# Reading a minibinder's interface with a shark cystatin domain

One helical lysine stands out at this site: its amino group pairs with two of the binder's aspartates while a methionine rests against it. The target is a cystatin domain-containing protein from the carpet sharks (Orectolobiformes), and the binder is an 88-residue minibinder.

Target sequence: MGNGAPVLRTPTSKDALYAAIYKYNAGSSQTNLFKLLGASCIAIKQIPQGKEYEIGFALKQTVCTKGMEDVMQDCEYMDDGTILICNAIITISFNVPVPTKTTVSCSPQD

Starting binder: MELFDVMVREVLEQYFQPLNPSFVYLGIDLSAGSKEAWIIEVVYVENGREVRRRFTAGEIREELKRNDPRLYRDFVDVLREMHAMKNQ

The predicted pose of the binder on its target:
């Protein structure tokens, strides 16, 4: 393998999905964290500097509050918790370790 | 579950295609109760012949653990998410 060169990481759908979930929770005024229920890939597009992802996903309110993000994987869903139906567009560059643009839109499911 | 299948494909193809450019991920069978026992099916050309192989997810995990810690972490995370979705 090459030595001394910076290592570029190919963007993945995991990176895109986690960025969308993080952005929703970070920008939300809700007290409780929302955890993934399911996800689908709508589109992946190659762009000159990386990839653009369009992802549909659902979130459900958990019993954990903001500040508990590091243990969110272990959080139980709240009984009768809010379910959100979400769509996100995420751009990840080959040369930047974090997404360069993330747009998330979520609406409650009745 | 569709995006998680894409994530499995991405991990495997990123790891194996540099070793053998003909490598193609075909799918993962989630019917086993243990995620380590899930079956990943792949195809590649070896010695001029198309070879179809089935591996357990545990075997792939151990291969990645030995050779690519970043993809290993991604693979483990994806399997955990798929297991959680299956059991909801």
């Amino acid at each position: 393998m090459g030595n001394g060169a910076p290592v570029l990481r190919t963007p993945t759908s995991k990176d895109a999905l986690y960025a969308a979930i993080y952005k929703y929770n970070a920008g939300s005024s809700q007290t409780n964290l929302f955890k993934l229920l399911g996800a689908s890939c709508i589109a992946i597009k190659q762009i000159p500097q990386g990839k653009e992802y369009e992802i549909g996903f659902a979130l459900k309110q958990t019993v954990c509050t903001k500040g508990m993000e590091d243990v969110m994987q272990d959080c139980e869903y709240m009984d009768d918790g809010t379910i959100l139906i979400c769509n996100a567009i995420i751009t990840i560059s080959f040369n930047v370790p974090v997404p360069t643009k993330t747009t998330v839109s979520c609406s409650p499911q009745d | 579950m569709e995006l998680f299948d894409v994530m499995v494909r991405e991990v495997l193809e990123q790891y194996f295609q540099p070793l053998n450019p003909s490598f193609v991920y075909l799918g993962i069978d989630l019917s086993a109760g243990s995620k380590e026992a899930w079956i990943i099916e792949v195809v590649y050309v070896e010695n001029g012949r198309e070879v179809r192989r089935r591996f357990t997810a545990g075997e792939i995990r151990e291969e990645l653990k030995r050779n690519d810690p970043r993809l290993y972490r991604d693979f483990v995370d994806v399997l955990r998410e798929m297991h959680a979705m299956k059991n909801q």

That lysine is target K14, met by D74 and D77 on binder helix 3. From binder helix 1, L3, F4 and M7 gather around target L17. Each variant below alters the binder and is ranked against the best design so far. All structures and outcomes are computed predictions, untested by experiment.

## 1. D74E

Does D74E make the binder hold the target better in the model?

Result: No, predicted binding is worse. Binder D74 forms salt bridges with target R9 and K14, and the glutamate variant cannot be placed reliably. Since the charge is unchanged, the extra length is the likely problem.

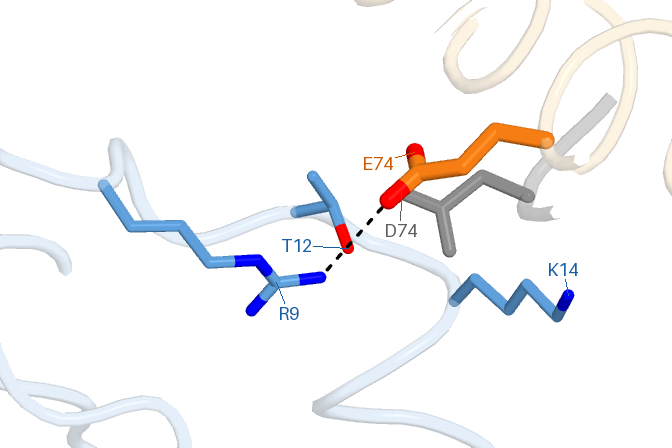
D74E near target R9, T12 and K14, with the old side chain gray, the new one orange and target residues blue. These views use one predicted model apiece and draw its polar contacts as dashes; the text goes by what most predictions agree on, which may be fewer bonds.

## 2. A84R

Does A84R improve predicted binding, or is it a liability?

Result: It improves predicted binding and is carried forward. The alanine, on helix 3, has no steady contact. Arginine hydrogen-bonds to target Y77 and the backbone of target L36, apparently outweighing the nearby positive charge of target K35.

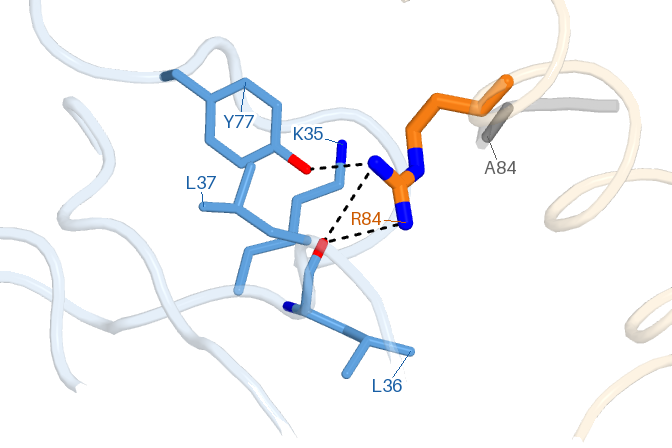
A84R with target K35, L36, L37 and Y77.

## 3. D77G/R80L

What impact does D77G/R80L have on computed binding strength?

Result: Computed strength falls sharply. On helix 3, binder D77 pairs with target K14, and binder R80 with the target's own D74. Without them, no dependable pose emerges. Lost salt bridges or a helix loosened by glycine could be responsible; the two substitutions cannot be separated.

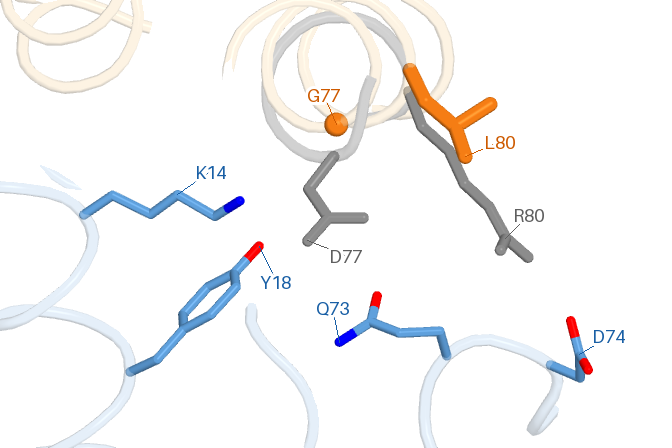
D77G/R80L with target K14, Y18, Q73 and D74.

## 4. E2N

Would E2N be expected to bind any differently from the best design so far?

Result: Yes, it is predicted to bind far more weakly. Binder E2, in the opening loop, only grazes target A39, yet asparagine leaves the docking uncertain. The negative charge may matter, but the contacts do not explain why.

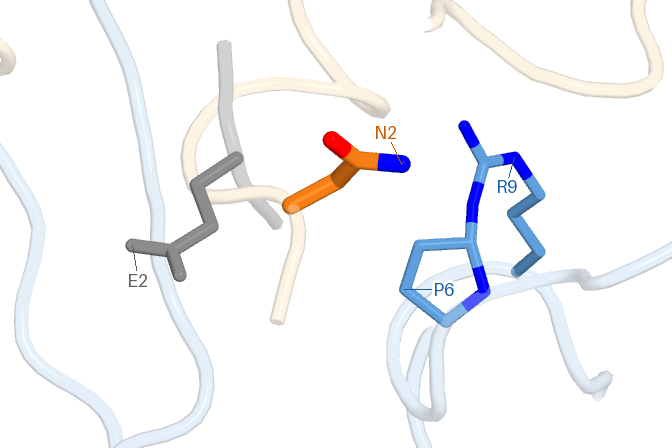
E2N with target P6 and R9.

## 5. R70E/V78I

Does R70E/V78I make for better predicted binding?

Result: Yes, predicted binding rises greatly, and both substitutions are kept. On helix 3, binder R70 puts a positive charge beside target R9, whereas glutamate forms a salt bridge with it. Binder V78 only brushes target K14, while the larger isoleucine packs against it. Either or both could account for the gain.

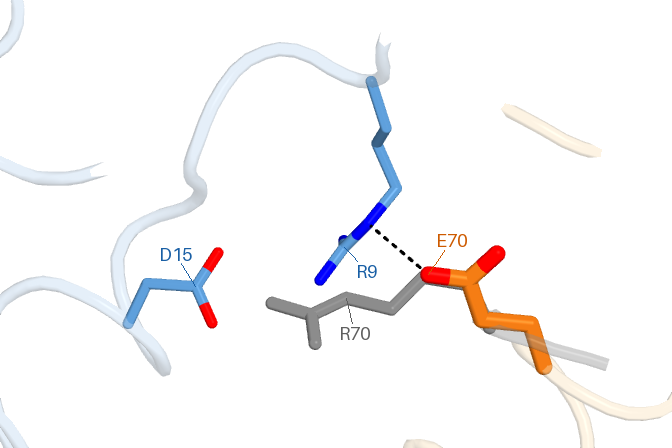
R70E with target R9 and D15.

## 6. M1S

Is M1S a help to modelled binding, or a liability?

Result: Neither; it is predicted to be about neutral, and methionine stays. Binder M1 makes a backbone-to-backbone hydrogen bond with target A39, which serine merely brushes. That particular bond at the chain's tip seems dispensable.

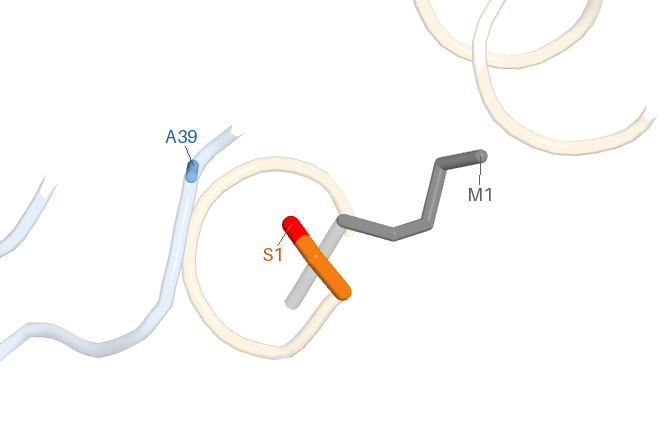
M1S with target A39.

## 7. E2F/R84Y

How does E2F/R84Y affect predicted binding strength?

Result: Predicted strength drops steeply. Binder E2 now lies against target S40, while binder R84 hydrogen-bonds to target Y77 and the backbone of target L36 and L37. With two aromatics in their place, the model finds no convincing arrangement. Tyrosine cannot match arginine's several hydrogen-bond donors, though either substitution may be responsible.

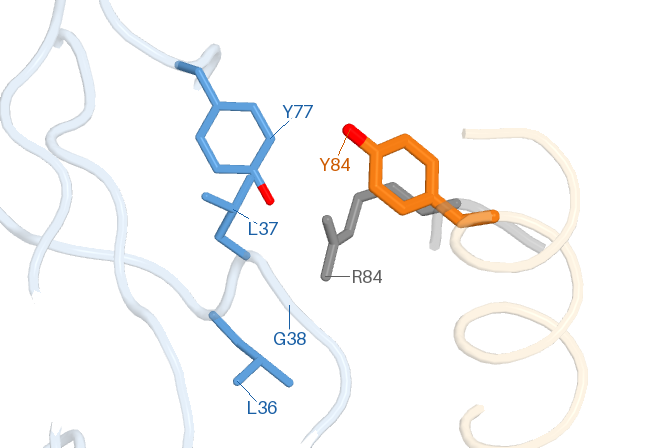
R84Y with target L36, L37, G38 and Y77.

## 8. D74N

Would D74N change how the binder is predicted to hold the target?

Result: Yes, the predicted hold is far weaker. Asparagine has roughly aspartate's size but cannot form salt bridges with target R9 and K14, and the pose becomes unreliable. Taken with D74E, this suggests that both charge and length matter.

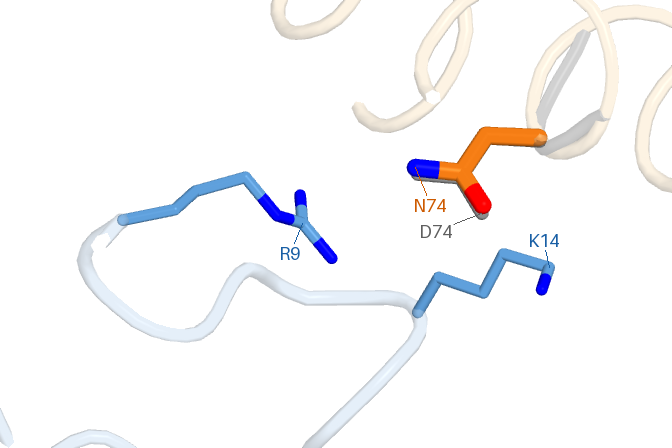
D74N laid onto the earlier design's pose, with target R9 and K14.

## 9. E70D/D74E

Does E70D/D74E give better binding in the model?

Result: No, modelled binding is worse. The shorter binder D70 loses its salt bridge to target R9. The longer binder E74 still pairs with target K14 but also loses R9, and binder D77 stops packing against the lysine. Total charge is unchanged, so placement appears to count.

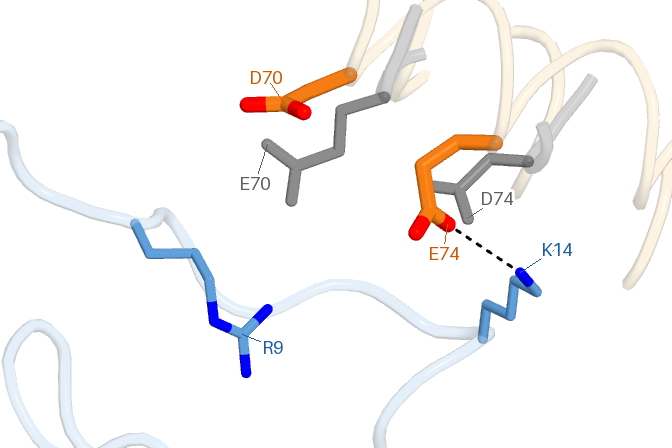
E70D/D74E with target R9 and K14.

## 10. M7K

Does M7K benefit computed binding, or harm it?

Result: It is a severe liability in the prediction. Binder M7, on helix 1, nestles against target S13, K14 and L17, and the lysine variant has no trustworthy pose. A positive charge probably sits poorly between a leucine and another lysine.

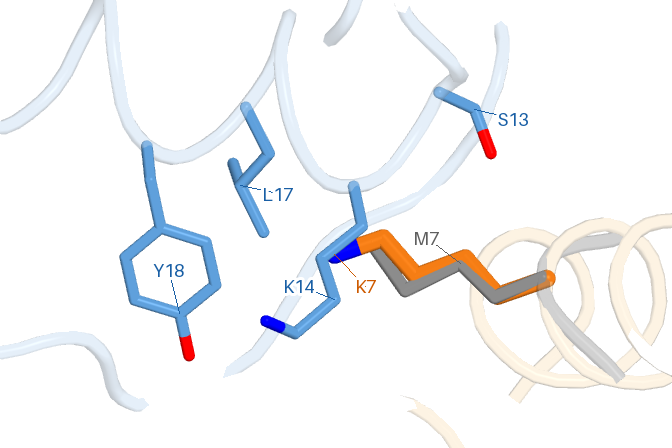
M7K laid onto the earlier design's pose, with target S13, K14, L17 and Y18.

## 11. M7I

What does M7I do to predicted binding strength?

Result: Predicted strength decreases greatly. Isoleucine still touches target S13 and K14 but misses L17. Binder F4 also loses that leucine, and binder I78 loses target K14, although binder Q14 picks up target T10. Hydrophobicity alone seems insufficient without methionine's long, unbranched reach.

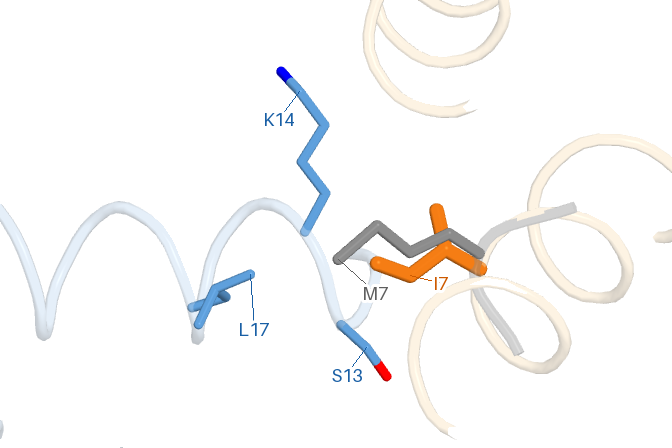
M7I with target S13, K14 and L17.

## 12. E81K

Would E81K leave modelled binding any different?

Result: Yes, modelled binding is much weaker. Binder E81, on helix 3, only skims target Y18, L36 and Q73, yet lysine leaves the complex poorly defined. Such light contacts do not explain so large a loss.

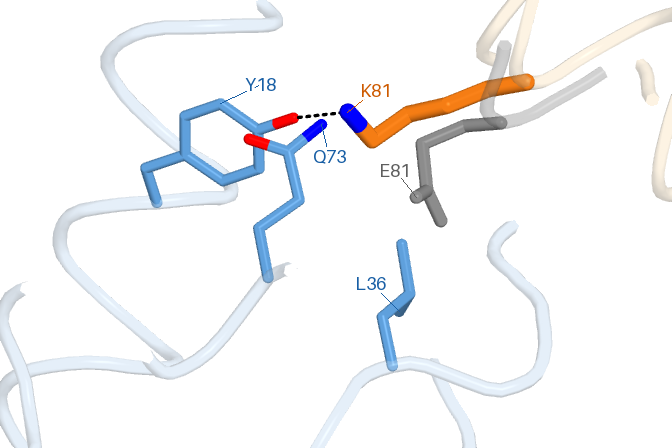
E81K with target Y18, L36 and Q73.

## 13. R84V

Is R84V predicted to make the binder bind better?

Result: No, it is predicted to bind far worse. Valine makes no lasting contact where arginine bonds to target L36, L37 and Y77, and binder F4 slips off target L17. A short, nonpolar side chain presumably cannot anchor this end of helix 3.

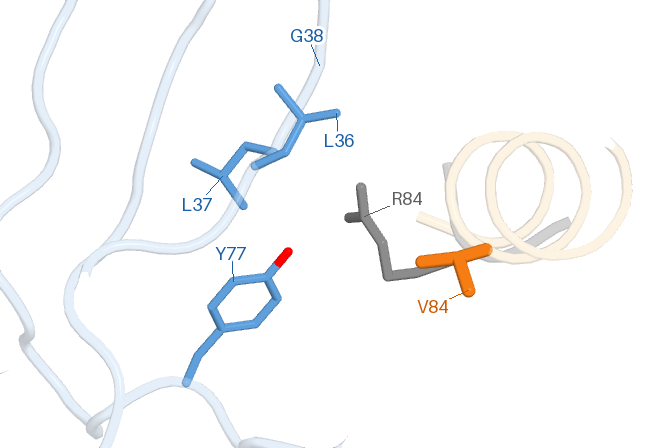
R84V with target L36, L37, G38 and Y77.

## 14. E10D/R84D

Is E10D/R84D an improvement or a liability for predicted binding?

Result: It is a major predicted liability. On helix 1, binder D10 keeps glutamate's hydrogen bonds to target S13 but loses the one to target Y53. Binder D84 retains none of arginine's contacts. Elsewhere, binder F4 leaves target L17 and L36, and binder D74 nears the like-charged target D15. R84V suggests that losing arginine could suffice, so the cost of E10D is unknown.

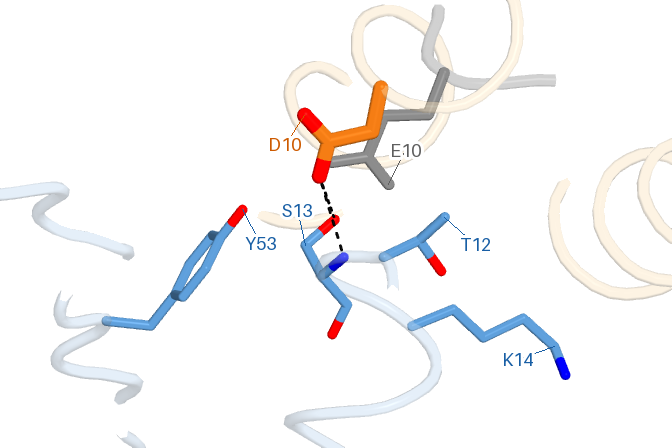
E10D with target T12, S13, K14 and Y53.

## 15. E81S

What is the effect of E81S on computed binding strength?

Result: Computed strength falls a long way. Serine keeps only a faint touch on target Y18, giving up those on L36 and Q73, and binder F4 loses target L17. With both replacements faring badly, glutamate may support the interface indirectly.

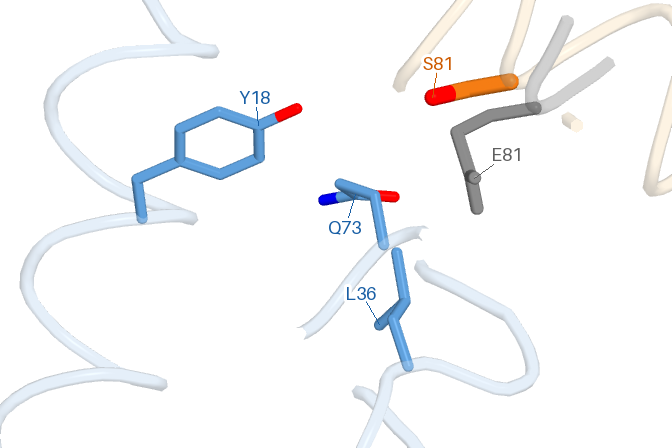
E81S with target Y18, L36 and Q73.

## 16. M7H/Q88I

Would M7H/Q88I be expected to bind differently from the best design so far?

Result: Yes, far more weakly, by prediction. Histidine puts a polar ring where methionine fits against target S13, K14 and L17, while the binder's terminal Q88 only grazes target L37 and Y77. No reliable pose results. The other M7 variants cast suspicion on histidine, but Q88I is not tested alone.

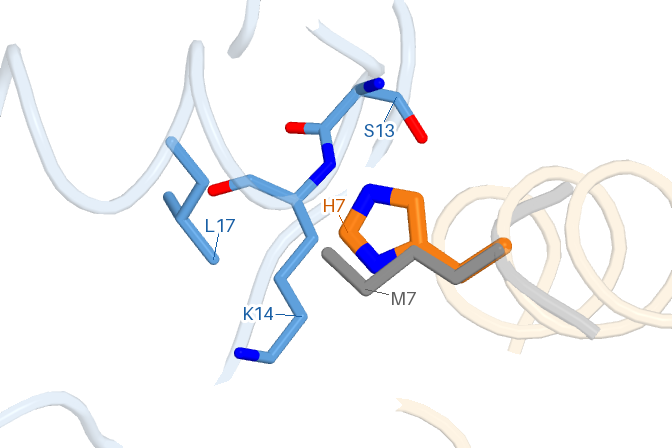
M7H laid onto the earlier design's pose, with target S13, K14 and L17.

## 17. E2D

Does E2D make the modelled binder hold the target better?

Result: Yes, predicted binding goes up, and the substitution is kept. Aspartate trades glutamate's packing against target S40 for light touches on A39 and C41, and binder M1 gains a backbone-to-backbone hydrogen bond with target C41. The shorter acid may let the loop settle along the target strand while preserving its charge.

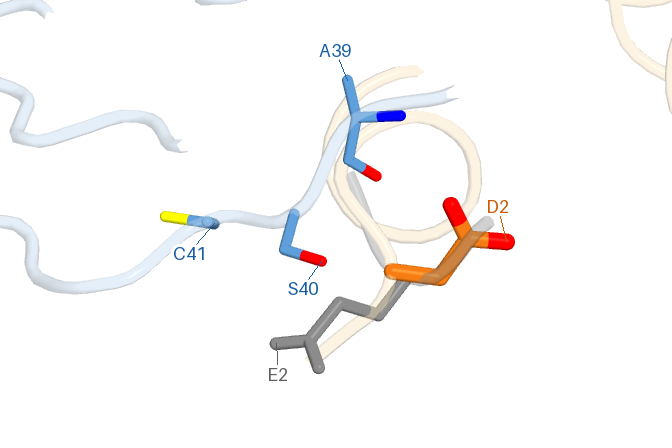
E2D with target A39, S40 and C41.

## What this target wants

The best design overall carries E2D/R70E/V78I/A84R and ranks far above the start, with a confidently predicted interface.

Final binder: MDLFDVMVREVLEQYFQPLNPSFVYLGIDLSAGSKEAWIIEVVYVENGREVRRRFTAGEIREELKRNDPELYRDFVDILREMHRMKNQ

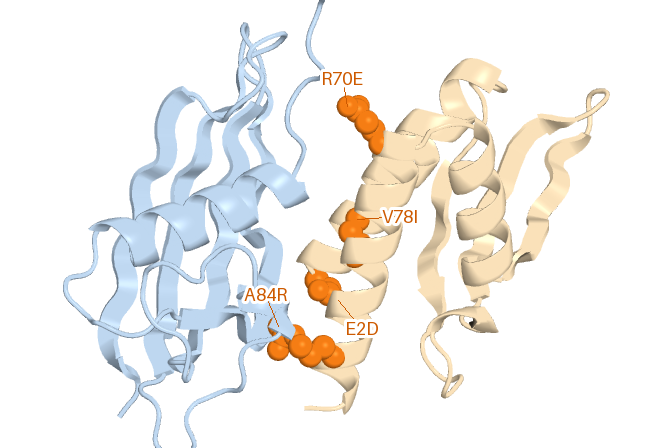
The whole final complex, with the target pale blue, the binder pale orange and side chains that differ from the start as orange spheres.

On binder helix 1, the predictions favor hydrophobic L3, F4 and M7 around target L17, with methionine preferred at 7, and E10 hydrogen-bonding to target S13 and Y53. In the preceding loop, they favor a short acid at 2 and backbone pairing with the target strand.

On helix 3, they favor surrounding target K14 with aspartates at binder 74 and 77 and isoleucine at 78. That isoleucine is supported only jointly with glutamate at 70, whose salt bridge to target R9 is not among the final contacts. They also favor arginine at 84, reaching target Y77 and the L36 backbone, and glutamate at 81, for less obvious reasons.

The predictions argue against removing the negative charge at binder 2, 74 or 81, putting a charged or branched side chain at 7, or giving up arginine at 84. Even conservative substitutions deserve care: a single extra methylene at 74 weakens predicted binding.